User: The target is the thiamine biosynthesis protein ThiS from Desulfovibrionales, and the binder is an antibody Fv with a heavy chain (HC) and a light chain (LC).
Target sequence: MRIEVQCFATLASHTPQGGSMDVVEGTTIEKLIEMLNIDKNEVRLVFVNGKNQADWSFRIHPGDRIGIFPPVGGG
Starting binder, HC then LC: VH: QVQLQQPGADLVRPGVSVKLSCKASGYDFTNSYINWVKQRPGQGLEWIGMIYVYKDEIRLSQKFKDKATLTVDKSSSTAYMQLSSPTSEDSAVYYCARDDDDEGVMLYWGQGTLVTVSA VL: DIVLTQSPASLTVSLGQRATISCRASKSLDLFDVEFLEWYQQKPGQPPKLLIYRADNLASGIPARFSGSGSRTDFTLTINPVEADDVATYYCQQESDDSVTFGGGTKLEIK

This is the structural model for those sequences.
Amino acid sequence: MRIEVQCFATLASHTPQGGSMDVVEGTTIEKLIEMLNIDKNEVRLVFVNGKNQADWSFRIHPGDRIGIFPPVGGG
Amino acid sequence: QVQLQQPGADLVRPGVSVKLSCKASGYDFTNSYINWVKQRPGQGLEWIGMIYVYKDEIRLSQKFKDKATLTVDKSSSTAYMQLSSPTSEDSAVYYCARDDDDEGVMLYWGQGTLVTVSA
Amino acid sequence: DIVLTQSPASLTVSLGQRATISCRASKSLDLFDVEFLEWYQQKPGQPPKLLIYRADNLASGIPARFSGSGSRTDFTLTINPVEADDVATYYCQQESDDSVTFGGGTKLEIK
């Protein structure tokens, strides 16, 4: 399934080329962070379709827009 | 219950550095973000900076880069802000504030310390 | 630094009426469909109290008569209906870049 991903600030280089990627059905936020080679201790907030998802066991759905933010500041 | 305890007042001589304390309780201090906010009498709020306690990572407002130093003592669950070379412009209430675990916004605030710099 | 301009600087409303407070940012606060703007209430001698986060989310324990709206550069705090306990100064705050800035404040009075 296809999702959109944007990583911000110190995490910006982890953004997939073209801002999207394919994942298998049932992929969680925690698994996505791992797939992007991000240390989860460097992640403060994850937004799904503009809404913060504090439960990283949340299963991502087709077409979801995922924003990943580090501990300090937005931009 | 999350609580941030600050001394109510501190009287400071010009040029003598002062270290303000913010003692945290009721949560995991080491995995938290502590902000410092200045408010001069009758005026608005100014963000000084924040410290991510887990990594000792600091971000300071450019205005306070040479004025404020942020530190933590993990063993006492206390955050500190030191004001260097205080002047009358530094007379203000200084708040510490902790980000909410889930939303990352300044939800929990100390009562503030009134700093008075006098001759 | 992003400048936040609040208007009006003060307003007087009757009990039971609607109060509307505006916050305008010098730069868009939108990052990937998220609006990084907060609203606070402050009474004399007290710390600020979070009302609204990320433009339109009601903070825990805040009455539903407080609401936030807006996007990008234009944001509004609405209090409806206004109650006596709402006499305070209200501040907007942005966190969309690597610094945090506050608006100048709006003082609400009841008449």
Residues are numbered sequentially along each chain. All structures and binding effects discussed here are computer predictions; none has been measured in a laboratory. The first variant is HC D102E, in CDR-H3. Would you expect it to destabilise the binder–target complex?

Expert: No, predicted complex stability stays about the same, so the starting design remains the baseline. HC Asp102 makes a backbone hydrogen bond to the target's Asn52 and packs against its Ala54, and Glu102 does both as well. The substitution keeps the negative charge and adds one methylene, which probably explains the small effect. Elsewhere, HC Arg59 loses its packing on the target's Val72, and HC Glu103 its packing on Asn52, without a clear predicted cost.

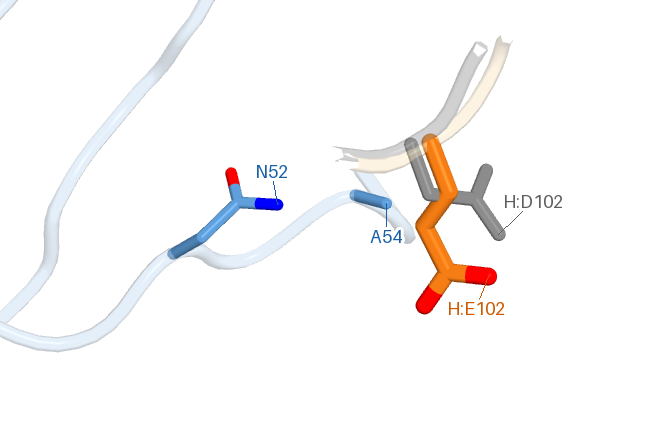
HC D102E beside the target's Asn52 and Ala54, with the old side chain in gray, the new one in orange and the target's residues in blue. Dashes in these pictures mark polar contacts in a single prediction; the text counts only contacts that most of the models share.

User: Next is HC D101E/LC L31Y/LC D33G, which changes CDR-H3 once and CDR-L1 twice. Is this variant a stronger binder?

Expert: No, it is predicted to be a weaker binder, and the baseline stays as it was. LC Asp33 forms a salt bridge with the target's Arg65, and Gly33 has no side chain to replace it. LC Tyr31 still packs on the target's Phe8 and Phe69 but loses Gly74, while HC Glu101 loses the backbone hydrogen bond that Asp101 makes to Arg44. The missing salt bridge is a plausible contributor, but three substitutions arrive together, so the blame can't be assigned.

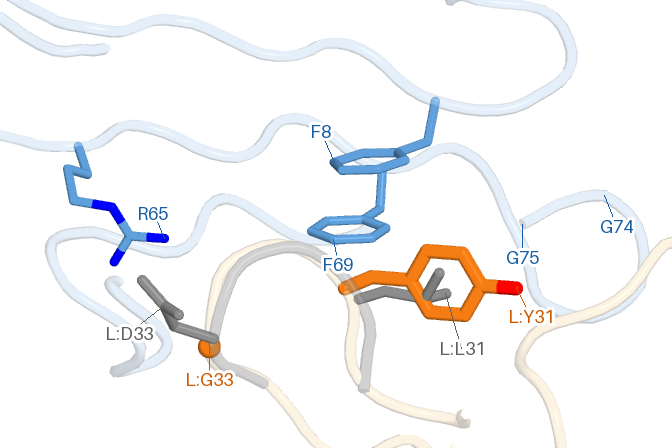
LC L31Y and D33G near the target's Phe8, Arg65, Phe69, Gly74 and Gly75.

User: Now HC Y52K/G104V, one substitution in CDR-H2 and one in CDR-H3. Is binding to the target preserved?

Expert: No, predicted binding is reduced, and neither substitution is kept. On paper the contacts look richer. HC Tyr52 packs on the target's Pro71, whereas Lys52 forms a salt bridge with the target's Glu42 and a hydrogen bond to the backbone of Asn41. HC Gly104 only grazes the target's Arg44 and Leu45, and Val104 packs on both. The contacts don't explain the loss, and the pair can't be separated here. The lesson is that a new salt bridge doesn't guarantee a better predicted interface.

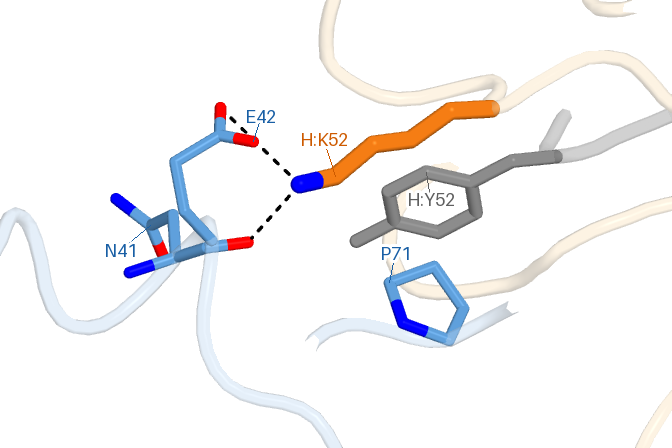
HC Y52K near the target's Asn41, Glu42 and Pro71.

User: Explain what LC L31R/D33T, both in CDR-L1, does to the binding of the binder.

Expert: It is predicted to impair binding, so the baseline is unchanged. LC Arg31 keeps the packing of Leu31 on the target's Phe8 and Phe69 but loses Gly74. LC Thr33 makes only slight contact with the target's Gly50 and Arg65, where Asp33 had a salt bridge with Arg65. Threonine is neutral, so it can't restore that charge pairing, which probably contributes to the loss. As with the earlier Gly33 variant, position 31 changes at the same time, so the evidence for Asp33 is suggestive rather than isolated.

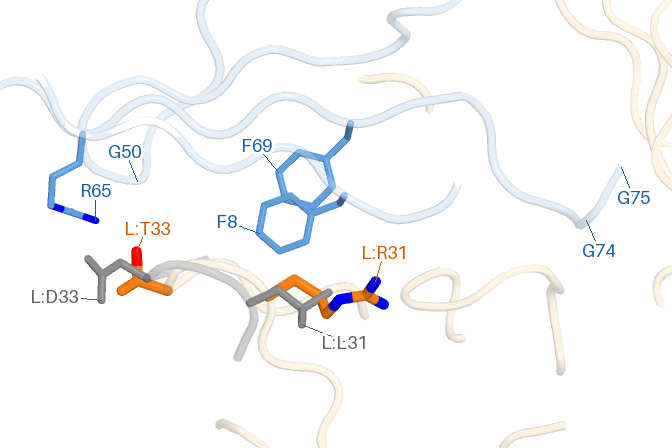
LC L31R and D33T near the target's Phe8, Gly50, Arg65, Phe69, Gly74 and Gly75.

User: Can you please tell me, is HC D101S/LC D97P, in CDR-H3 and CDR-L3, better, worse, or the same as the baseline for binding the target?

Expert: About the same, by prediction, and the baseline stands. HC Ser101 loses the backbone hydrogen bond that Asp101 makes to the target's Arg44. On the other side, LC Asp97 has only marginal contact with the target's Gly73, Gly74 and Gly75, while Pro97 packs on Ala9 and forms a backbone-to-backbone hydrogen bond with Gly73. HC Lys55 also gains a salt bridge with the target's Asp39. These gains may offset the losses, which include the packing of HC Glu103 on the target's Asn52 and of LC Leu31 on its Gly74.

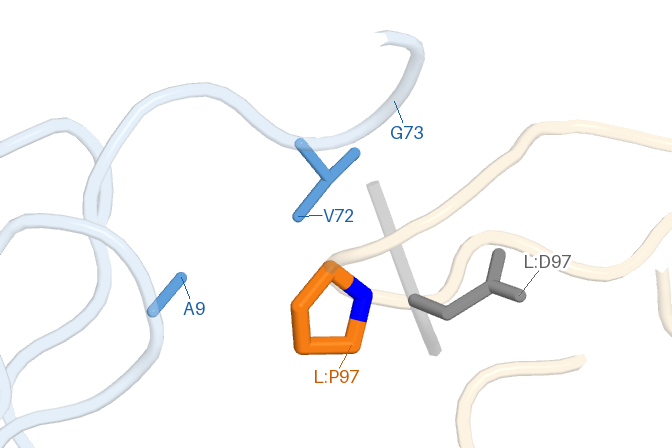
LC D97P near the target's Ala9, Val72 and Gly73, with the old binder laid onto the new pose.

User: Take HC R59Y/HC D101E/LC F36K, touching CDR-H2, CDR-H3 and CDR-L1. Would you expect it to destabilise the complex?

Expert: Yes, the complex is predicted to be destabilised, and the baseline is kept. LC Phe36 packs on the target's Phe47 and Phe69; Lys36 gives up both and only brushes Leu45. Putting a charged side chain in place of an aromatic one beside two phenylalanines is a likely penalty. HC Tyr59 packs on the target's Pro71 instead of Val72, and HC Glu101 loses the backbone hydrogen bond to Arg44. A new salt bridge from LC Glu95 to the target's Arg44 doesn't rescue the prediction. The three effects remain entangled.

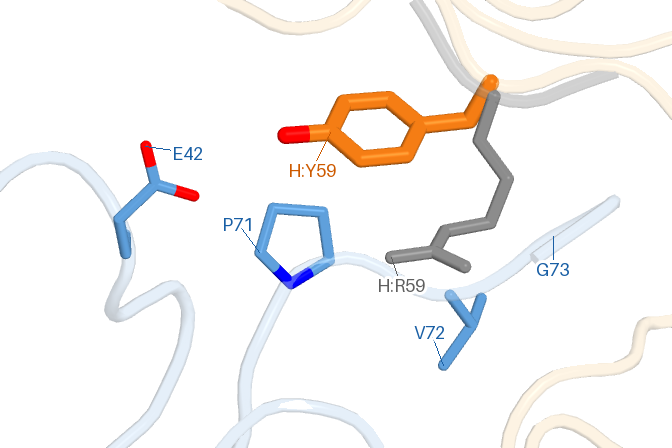
HC R59Y near the target's Glu42, Pro71, Val72 and Gly73, with the old binder laid onto the new pose.

User: HC G104A is a single substitution in CDR-H3. Is it a stronger binder?

Expert: Yes, it is predicted to be stronger, and G104A becomes part of the new baseline. Gly104 has only slight contact with the target's Arg44 and Leu45, while Ala104 packs on both. A small nonpolar methyl group probably adds useful contact here. HC Arg59 also gains packing on the target's Gly73. The predicted improvement comes despite the loss of two other contacts, HC Glu103 packing on Asn52 and LC Leu31 packing on Gly74.

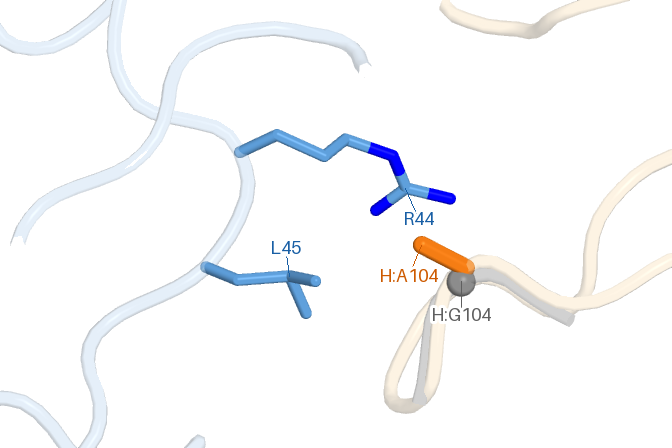
HC G104A near the target's Arg44 and Leu45.

User: With Ala104 in place, consider LC F36Y in CDR-L1. Is binding preserved?

Expert: No, predicted binding is greatly reduced, so Phe36 stays. Tyr36 still packs on the target's Phe47 and Phe69, just as Phe36 does, so the contact list shows no loss. The difference is one hydroxyl group. A likely reason is that this polar group is poorly suited to a spot surrounded by phenylalanines. Because this is a single substitution, it makes a clearer case for phenylalanine at LC position 36 than the earlier lysine variant could.

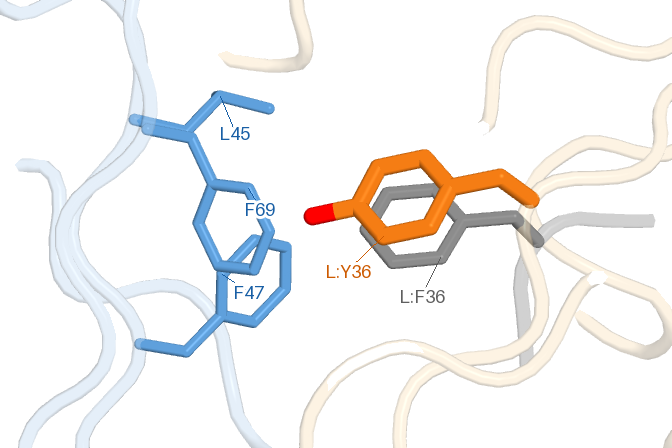
LC F36Y near the target's Leu45, Phe47 and Phe69.

User: Explain what LC D97R, in CDR-L3, does to binding.

Expert: It is predicted to leave binding essentially unchanged, and the baseline keeps Asp97. Both Asp97 and Arg97 make only slight contact with the target's Gly73. Even reversing the charge matters little, probably because the side chain has so little to do with the target. This fits the earlier Pro97 variant, which also held level, though in company with another substitution.

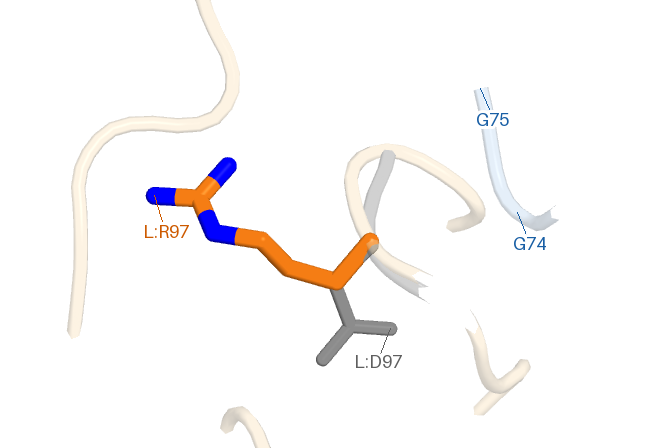
LC D97R near the target's Gly74 and Gly75.

User: Is HC Y33E/HC E103R/LC F32W, spread over CDR-H1, CDR-H3 and CDR-L1, better, worse, or the same as the baseline?

Expert: Much worse, by prediction, and nothing is carried forward. Some contacts do improve: HC Glu33 keeps Tyr33's packing on the target's Arg44 and Pro71 and adds a salt bridge with Arg44, and LC Trp32 extends Phe32's packing to the target's Glu4 and Val5. But HC Arg103 loses the hydrogen bond that Glu103 makes to the target's Asn52, and LC Phe36 loses its packing on Phe47. Replacing an acidic side chain with a basic one at 103 may be part of the problem, but this variant can't isolate it.

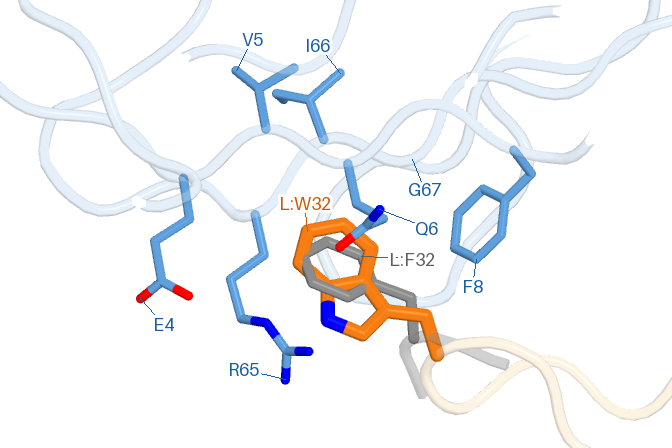
LC F32W near the target's Glu4, Val5, Gln6, Phe8, Arg65, Ile66 and Gly67.

User: The next variant is HC Y52D/HC I58V/LC E95T, with two substitutions in CDR-H2 and one in CDR-L3. Does it destabilise the complex?

Expert: No, the complex is predicted to be stabilised, and all three substitutions join the baseline. The direct contacts barely hint at why. HC Asp52 gives up Tyr52's packing on the target's Pro71, and HC position 58 has no steady target contact before or after. LC Glu95 brushes the target's Val72, while Thr95 brushes Gly73 and Gly74. The one clear gain is a hydrogen bond from HC Lys55 to the backbone of the target's Asn41. The credit belongs to the set, not to any one member.

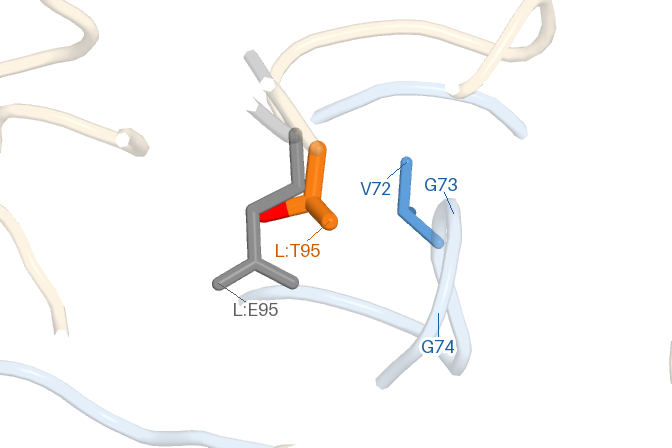
LC E95T near the target's Val72, Gly73 and Gly74.

User: From that baseline, LC R54I changes CDR-L2. Is it a stronger binder?

Expert: No, it is predicted to be a much weaker binder, and Arg54 is retained. Ile54 still packs on the target's Phe47, as Arg54 does. HC Asp99 even gains a salt bridge with the target's Arg44, and HC Glu57 no longer sits near the like-charged Glu42. The listed contacts therefore don't explain the large drop. What the variant does show is that preserving the packing on Phe47 isn't enough to replace this arginine.

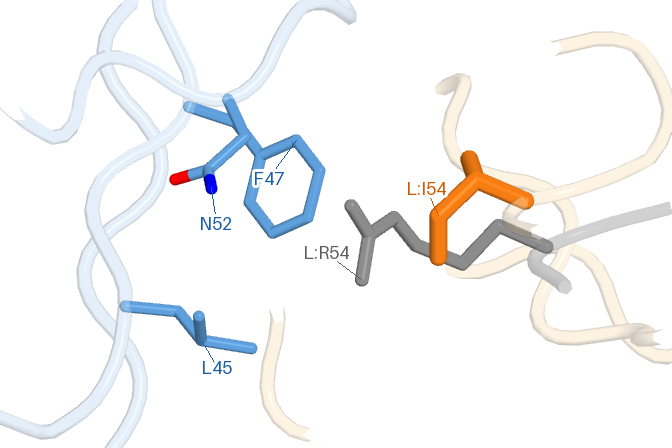
LC R54I near the target's Leu45, Phe47 and Asn52.

User: Back to CDR-H3 with HC A104N. Is binding preserved?

Expert: No, predicted binding is reduced, and Ala104 stays. Asn104 retains the packing on the target's Arg44 and Leu45 and adds hydrogen bonds to Arg44 and to the backbone of Pro71. More contacts, yet a worse prediction. A plausible reason is that the larger, polar side chain costs more to bury than its new hydrogen bonds repay.

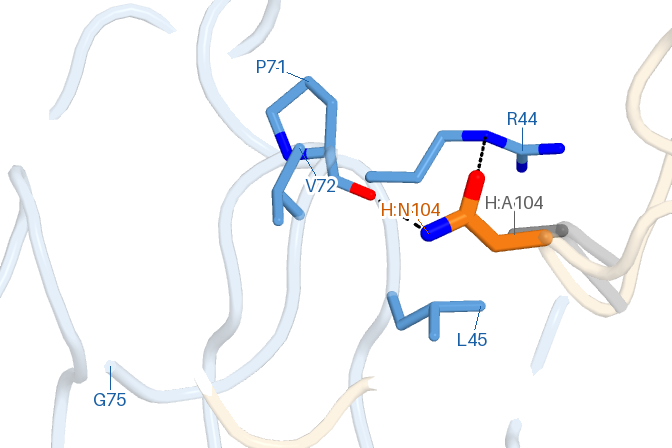
HC A104N near the target's Arg44, Leu45, Pro71, Val72 and Gly75.

User: Explain what its neighbour, HC E103I, does to binding.

Expert: It is predicted to impair binding severely, so Glu103 remains in the baseline. Glu103 makes a hydrogen bond to the target's Asn52; Ile103 has no steady contact with the target. A nonpolar side chain can't replace that hydrogen bond, which is a likely reason for the loss. A new salt bridge between HC Asp99 and the target's Arg44 doesn't compensate.

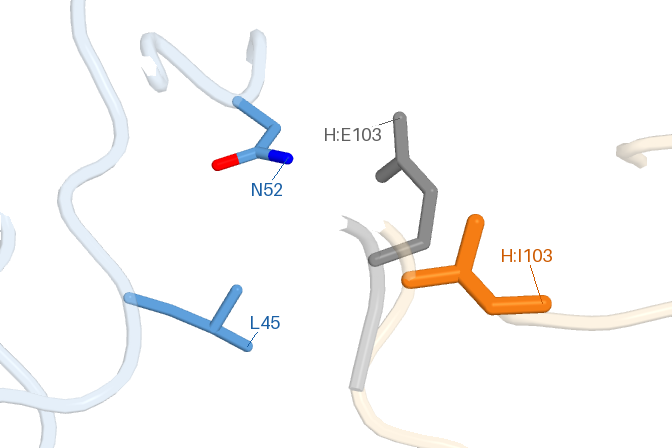
HC E103I near the target's Leu45 and Asn52.

User: And HC Y54R/D99E, in CDR-H2 and CDR-H3: better, worse, or the same as the baseline?

Expert: Better, by prediction, and both substitutions are carried forward. HC Asp99 has only slight contact with the target's Arg44, while Glu99 forms a salt bridge with it. The longer acidic side chain probably helps make that pairing. HC Arg54 merely brushes the target's Asn41, where Tyr54 had no steady contact, and LC Phe32 gains packing on the target's Glu4. The two substitutions aren't tested apart, so Glu99 is the more visible change, not a proven cause.

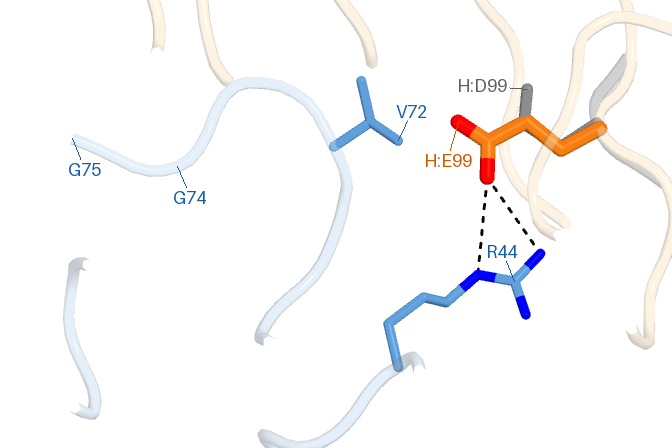
HC D99E near the target's Arg44, Val72, Gly74 and Gly75.

User: Which design is the overall best, and how does it compare with the start?

Expert: It is this latest baseline, carrying HC Y52D/Y54R/I58V/D99E/G104A and LC E95T. It is predicted to bind far better than the starting design.
Best design, HC then LC: VH: QVQLQQPGADLVRPGVSVKLSCKASGYDFTNSYINWVKQRPGQGLEWIGMIDVRKDEVRLSQKFKDKATLTVDKSSSTAYMQLSSPTSEDSAVYYCAREDDDEAVMLYWGQGTLVTVSA VL: DIVLTQSPASLTVSLGQRATISCRASKSLDLFDVEFLEWYQQKPGQPPKLLIYRADNLASGIPARFSGSGSRTDFTLTINPVEADDVATYYCQQTSDDSVTFGGGTKLEIK

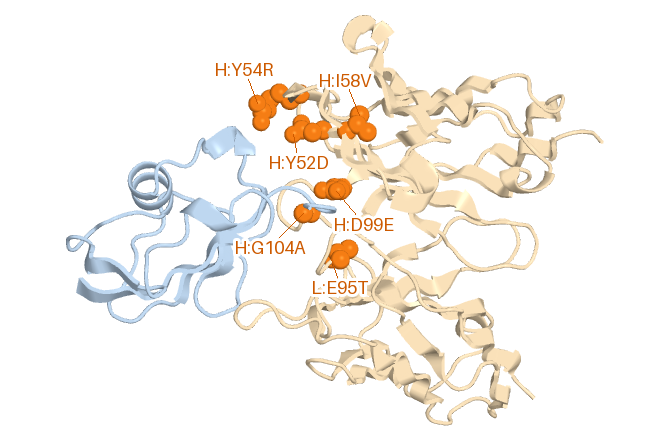
The whole final complex, with the target in pale blue, the binder in pale orange and the side chains that differ from the start as orange spheres.

User: What does this target want from a binder?

Expert: On the light chain, the predictions favor a nonpolar aromatic surface in CDR-L1. Phe36 should stay phenylalanine against the target's Phe47 and Phe69, since even an added hydroxyl is predicted to be costly. Phe32 covers a broad patch including the target's Phe8 and Ile66, though its replacement was only tried alongside others. Keep an acidic residue at 33 to pair with the target's Arg65; both neutral replacements lose that salt bridge and fare worse, always with position 31 changed too. Keep Arg54 as well, although its contacts don't reveal why. Position 97 is tolerant.

On the heavy chain, the predictions favor Glu103, which reaches the target's Asn52, and a small nonpolar alanine at 104 against Arg44 and Leu45. Asparagine there is worse, and valine was worse in a pair. Position 102 accepts either acidic residue. Glu99 is a promising partner for the target's Arg44, and Asp52 is acceptable within its winning set, but neither has been isolated.

Above all, avoid counting contacts as proof. Several variants gain salt bridges or hydrogen bonds and are still predicted to bind worse. Avoid polar additions among the target's phenylalanines, and don't trade away Glu103 or LC Arg54 for new contacts elsewhere.